Designing a small helical binder for RsfS

The surface this binder covers on the ribosomal silencing factor RsfS has two parts: a set of strands bearing mostly hydrophobic side chains, and a helical stretch rich in aromatic ones. The 94-residue minibinder lays its first helix across both, with its third helix alongside.

Target sequence: MQLEPQIKTQLQAIVEAARERRAEDVVALDLTEVSSSLEYFVICTASAGLQLNAVQENIREKAQEAGLPRPSIEGPSERWLLLAFGGSIVVHIMTKDAREYYDLEGLWSDAKVLDL

Starting design: SKSEKVLVLAKLEMLEGLIENAKKHAKEAGLDKHPDVKKAVKEIEELYDVKAAEFKKRNAAGENVSEELDKFIKQLEAKYRKLYALLKKLKAQQ

Computed backbone of the complex, before any changes:
Amino acid sequence: MQLEPQIKTQLQAIVEAARERRAEDVVALDLTEVSSSLEYFVICTASAGLQLNAVQENIREKAQEAGLPRPSIEGPSERWLLLAFGGSIVVHIMTKDAREYYDLEGLWSDAKVLDL
Amino acid sequence: SKSEKVLVLAKLEMLEGLIENAKKHAKEAGLDKHPDVKKAVKEIEELYDVKAAEFKKRNAAGENVSEELDKFIKQLEAKYRKLYALLKKLKAQQ
């Protein structure tokens, strides 16, 4: 099933915003066929402190410009920040060691990886 | 709110990932059948399964579980660290 155009645009804005602040290994996952509760993840890697905060600030700004509501944000933590945009998109900004530690991509290995 | 409910679910999926990663590391080390490792993994899985079911139910009913969930996350992370320390110790003895 193809993405709805609005959600695709919103995911593209988030991915681009992460890359603009040099987040690494930016991955978007479509969970809609493998989860009843979660729809889309974006996972990216940033260093703790200044870069992690810069990534989240740019994502919030660009997501709002793309029509997403103000996110619920958990953190800050030095290793992991989580932004939830309504019921549709969750962004994980993680340090490299946290990303390897939690291995969300392995857990969701059956999810479709979106080419954005 | 809807986004707060999704955050609870995302955090629970994060914890499930941690459990699966610990089991993967145990298997890669050849320790997944060791009695102490099996016991530690079982304790973590059983605690997670009970608490995750409770949090999911309360979250779906609209209850704010965020503070309790954060405390639970810290509890599970401490147990995972002890499991990884056990794996490191046993691997050194092989």

Every structure and outcome here comes from comparing computer predictions, with nothing measured. Each round mutates the reference, meaning the best design so far.

Round 1 tests A10L in the first helix, and against the start it computes as negative for binding. Ala10 only grazes the target's Leu38, Phe41, Leu82 and Val90. Such hydrophobic neighbours might seem to invite leucine, but the variant has no reliably predicted placement, suggesting there is too little room.

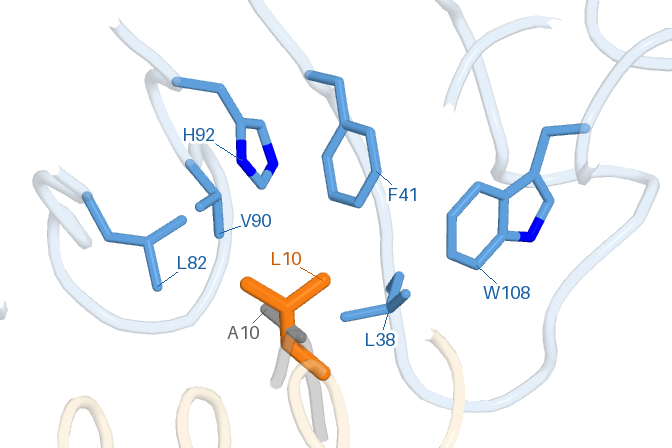
A10L, with the old side chain in gray, the new one in orange, and target residues including Leu38, Phe41, Leu82 and Val90 in blue. Here and below, any dashes link polar atoms that lie close in one sampled model; only those that persist from model to model count as bonds in the text.

For the S1T+L7V variant, predicted binding deteriorates. The binder's Ser1 merely brushes target Ser72, whereas Leu7 rests against the target's Ser72, Glu74, Leu82 and Ala84. No convincing complex emerges. Valine may be too short to reach those strands, though the mutations cannot be judged separately.

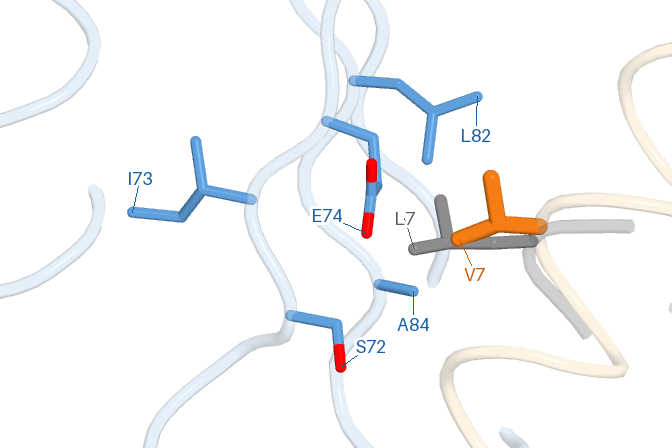
L7V beside target Ser72, Ile73, Glu74, Leu82 and Ala84.

Once R81D is made in the third helix, the modelled interaction is strengthened. Arg81 holds a positive charge near the target's Arg79. Aspartate removes that likely repulsion and hydrogen bonds to target Tyr101, while the binder's Lys11 gains contact with target Leu82. R81D is carried forward.

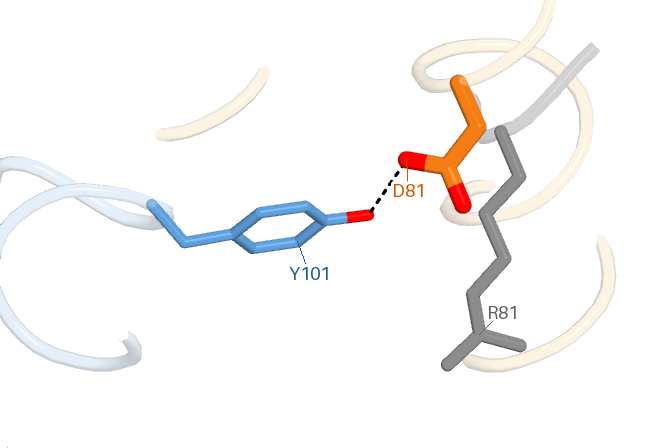
R81D with the target's Tyr101.

For L18I, in the first helix, the prediction is worse. Both side chains touch target Tyr101 and Tyr102, but the binder's Asn21 loses contact with target Asp103. Isoleucine branches right next to the backbone, which may sit awkwardly in this helix.

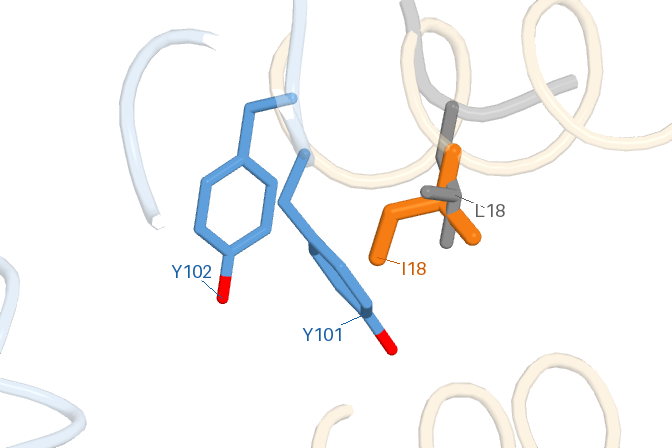
L18I with target Tyr101 and Tyr102.

Computed against the reference, L18V is strongly negative for binding. Valine still meets both tyrosines, but the binder's Asn21 loses its hydrogen bond to the backbone of target Glu100, and its Lys24 loses a salt bridge to target Asp103. Valine shares isoleucine's early branch, so shape is again a plausible cause.

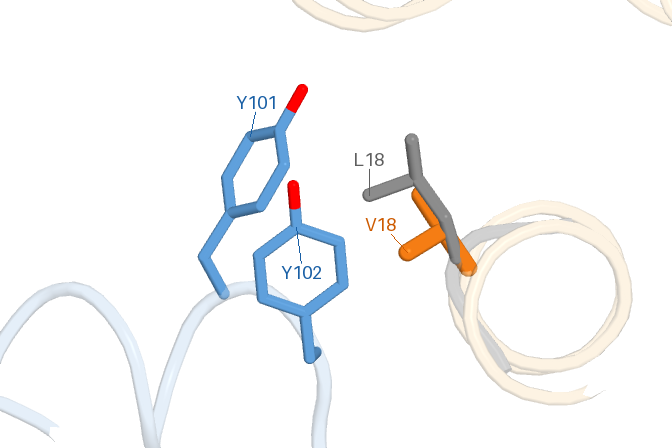
L18V beside target Tyr101 and Tyr102.

With E77I in the third helix, binding is expected to deteriorate. Glu77 lies against target Tyr101 and hydrogen bonds to Tyr102, while isoleucine touches target Pro76 instead. A hydrocarbon side chain cannot replace that hydrogen bond, which probably accounts for some of the loss.

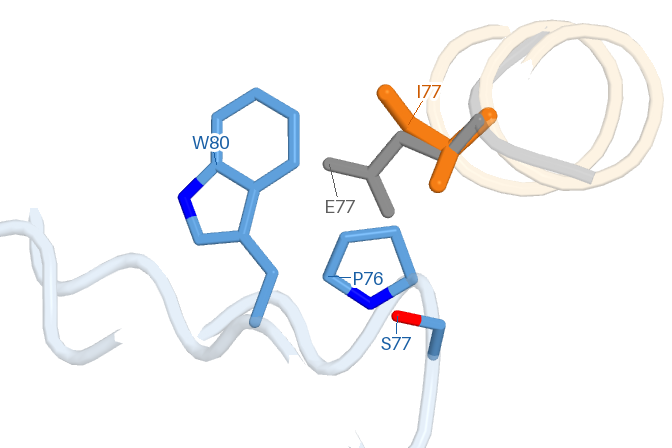
E77I near target Pro76, Ser77 and Trp80, with the old binder overlaid on the new pose.

Once L18A is made, the predicted interaction is greatly strengthened. Alanine keeps contact with target Tyr101 and Tyr102, and its backbone now hydrogen bonds to that of Tyr102. The binder's Glu13 also gains contact with target Leu107 and a hydrogen bond to Trp108, although its Asp81 loses the bond to target Tyr101. A small, helix-friendly residue seems to let the backbones approach. L18A joins R81D in the reference.

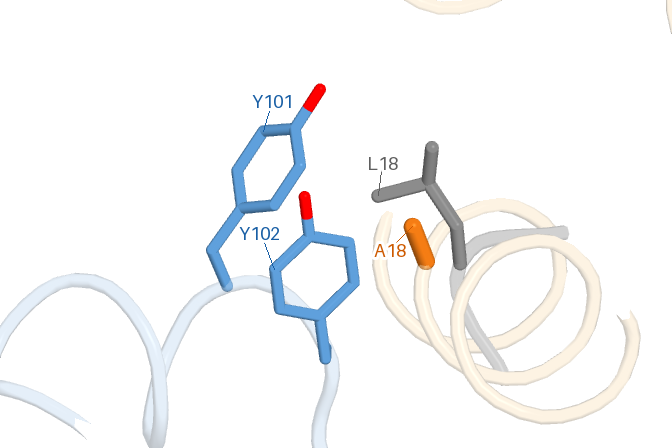
L18A with target Tyr101 and Tyr102.

The computed call on E13I+A18L is far worse. Isoleucine at binder position 13 still touches target Leu38 and Trp108 but gives up Leu107 and the hydrogen bond to Trp108. Restoring Leu18 removes the backbone bond to target Tyr102. Undoing the previous gain probably matters, but each mutation's share is unknown.

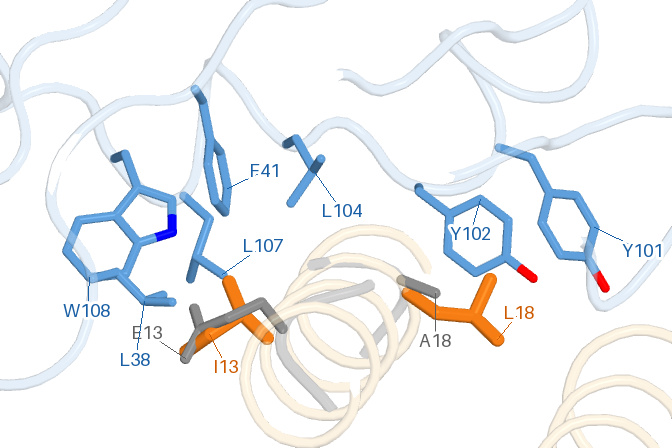
E13I+A18L with target residues including Leu38, Tyr101, Tyr102 and Trp108.

Compared with the reference, S3N computes as strongly negative for binding. Ser3, early in the first helix, hydrogen bonds to target Ser72 and nestles against Ala84 and Gly86. Asparagine keeps that bond and adds others to the target backbone at Ala84, Gly86 and Gly87. Farther along, however, the binder loses its hydrogen bond to target Trp108 and its salt bridge to Asp103. Fitting the larger residue may shift the whole helix.

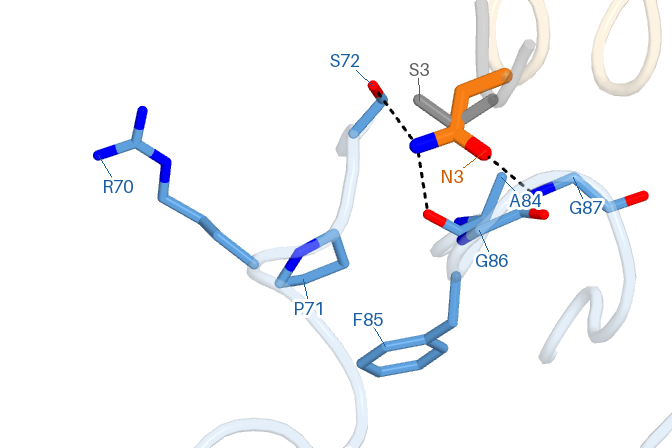
S3N with target residues including Ser72, Ala84, Gly86 and Gly87.

For the E16I variant, predicted binding deteriorates sharply. Glu16 in the first helix leans on target Leu107, whereas isoleucine finds no lasting contact, and the binder's Glu13 loses its bond to target Trp108. Glutamate's longer, flexible chain may offer reach that extra hydrophobicity cannot replace.

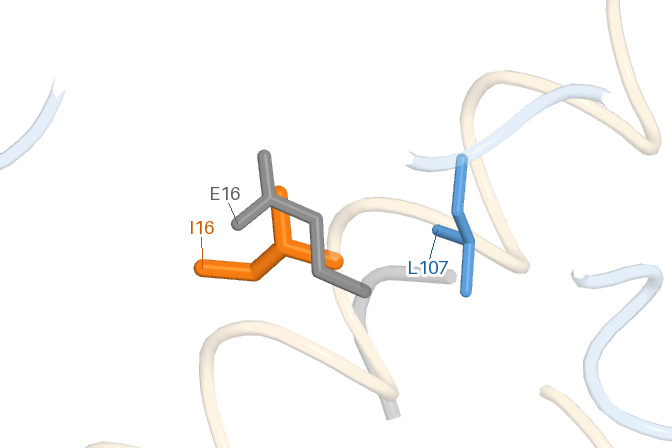
E16I with the target's Leu107.

Once D70L is made in the third helix, the modelled interaction is badly undermined. Asp70 sits near the similarly charged Glu74 of the target, and leucine removes that pairing without making a stable contact. The binder's Lys11 loses its salt bridge to Glu74, though its Asp81 gains one to target Arg79. These mixed changes do not clearly explain so large a drop.

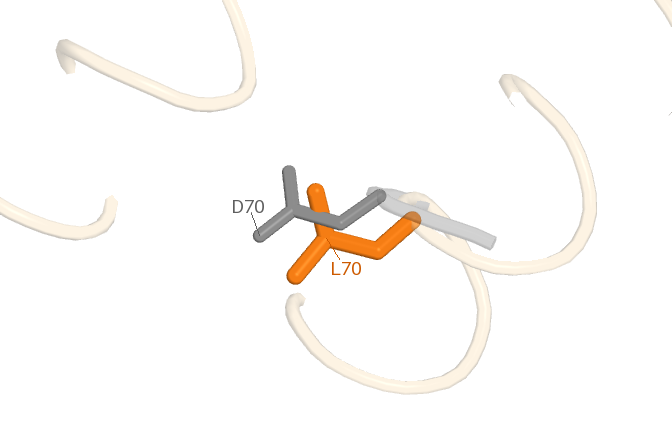
D70L, with the old binder overlaid on the new pose and no target residue near enough to draw.

For E4Y, the prediction is far worse. Glu4 in the first helix only skims target Ser72, and tyrosine adds just a glancing contact with Glu74. Meanwhile the binder's Ser3, Leu7 and Lys24 lose their contacts with target Ala84, Ile73 and Asp103, respectively. The bulky ring may disturb how the helix sits.

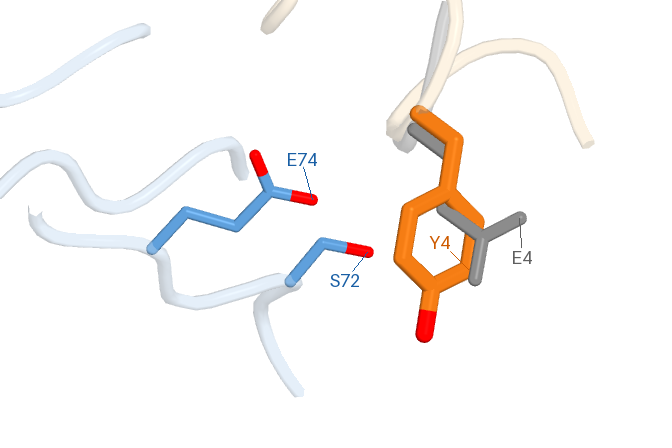
E4Y beside target Ser72 and Glu74.

Computed against the reference, L7F is strongly negative for binding. Phenylalanine retains leucine's partners on the target strands and adds Leu83, but the binder's Ser3 comes away from target Ala84 and Gly86. The ring plausibly props up the end of the helix.

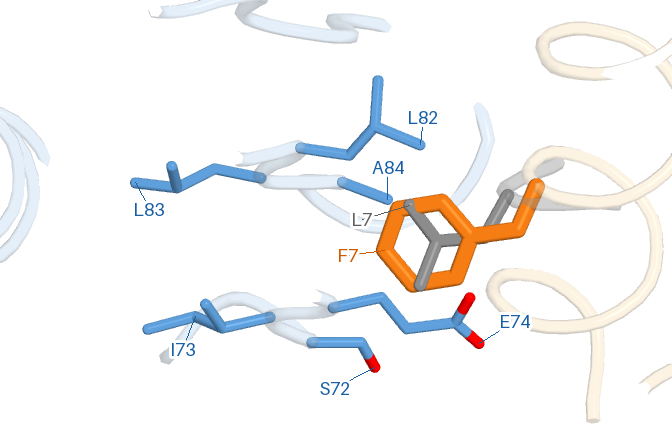
L7F with target Ser72, Ile73, Glu74, Leu82, Leu83 and Ala84.

For the E13V variant, binding is expected to deteriorate. Glu13 touches target Leu38, Leu107 and Trp108 and hydrogen bonds to the tryptophan, while valine keeps only Leu38. Despite its hydrophobic surroundings, this position appears to benefit from a polar group.

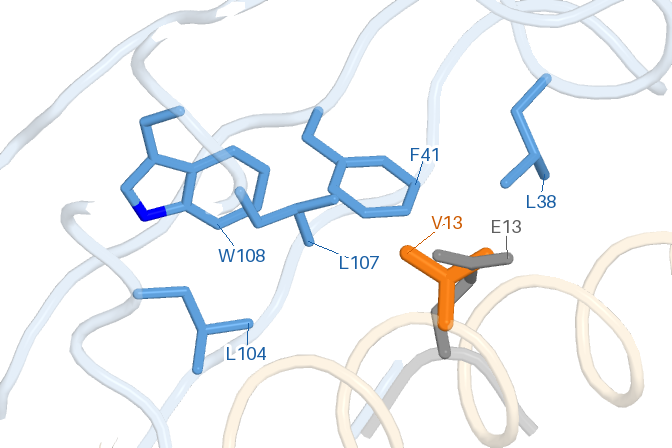
E13V with target residues including Leu38, Leu107 and Trp108.

Once E13S+Y80I is made, the predicted interaction is strengthened. Serine gives up glutamate's packing but preserves the hydrogen bond to target Trp108. In the binder's third helix, Ile80 touches target Tyr101 as Tyr80 does. Nearby, the binder's Glu77 settles against target Tyr101 and Tyr102, and its Asp81 regains the bond to Tyr101. Smaller side chains may allow a snugger fit, but neither mutation can take sole credit. Both are carried forward.

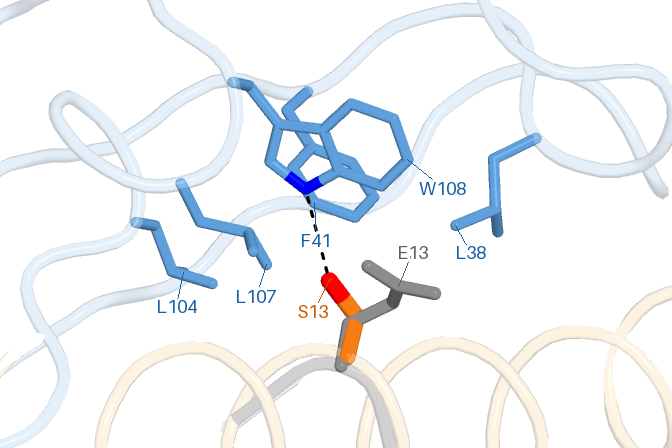
E13S with target residues including Leu38, Leu107 and Trp108.

The computed call on S3M+A18F is far worse. In the reference, Ser3 hydrogen bonds to target Ser72 and Ala18 to the backbone of target Tyr102. With both enlarged, the binder has no trustworthy placement. Crowding at either site could be responsible.

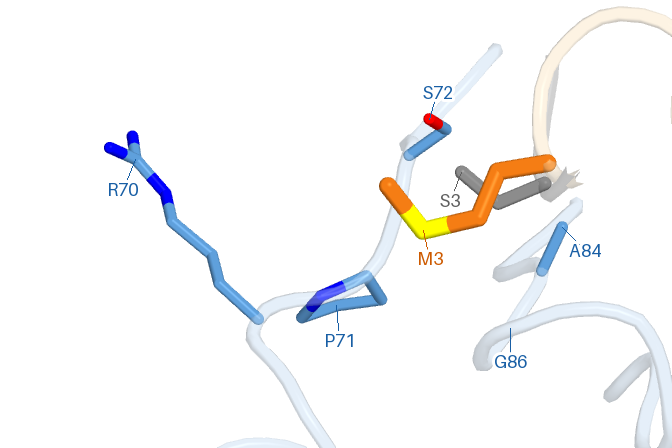
S3M with target residues including Ser72, Ala84 and Gly86.

Against the reference, L9S computes as essentially flat for binding. Leucine and serine both touch target Leu38 from the first helix, and a few neighbouring contacts are traded. Leucine's bulk seems dispensable here, but with no clear gain the reference keeps Leu9.

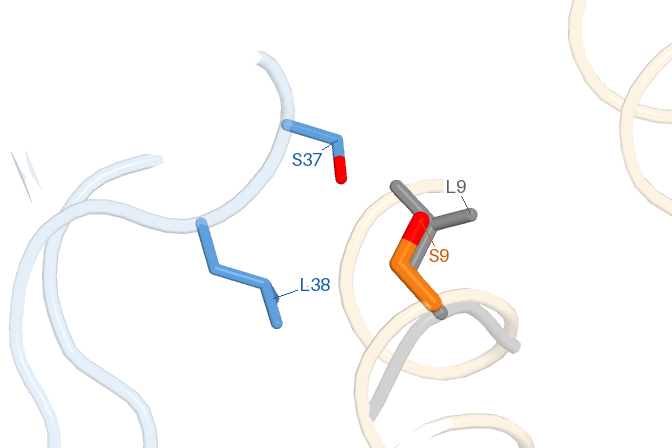
L9S beside target Ser37 and Leu38.

The best design overall carries E13S+L18A+Y80I+R81D. Its interface is confidently modelled, and it is predicted to bind far better than the start.

Final design: SKSEKVLVLAKLSMLEGAIENAKKHAKEAGLDKHPDVKKAVKEIEELYDVKAAEFKKRNAAGENVSEELDKFIKQLEAKIDKLYALLKKLKAQQ

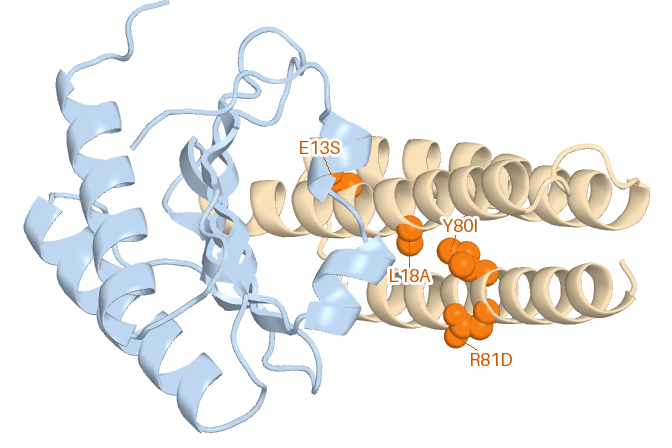
The final complex, with the target in pale blue, the binder in pale orange, and side chains that differ from the start as orange spheres.

On the target's strands, the predictions favor a first helix with modest side chains: serine at binder position 3, leucine at 7 and alanine at 10. The binder's Lys11 pairs with target Glu74, and its Met14 lies among target Trp80, Leu82, His92, Met94, Tyr102 and Leu104, though neither is tested by mutation.

On the helical stretch, they favor a hydrogen-bonding side chain at binder position 13 for target Trp108, glutamate at 16 for target Leu107, and alanine at 18 against the target's tyrosines. The binder's Asn21 and Lys24 add polar links. From the third helix, Glu77 and Asp81 hydrogen bond to those same tyrosines, with Ile80 resting alongside.

The predictions argue against extra bulk at binder positions 3, 4, 7 and 10, branched residues at 18, and positive charge at 81. They also disfavor the hydrophobic replacements tried at 13, 16, 70 and 77. On this surface, a new local contact appears to be worth less than keeping the whole helix seated.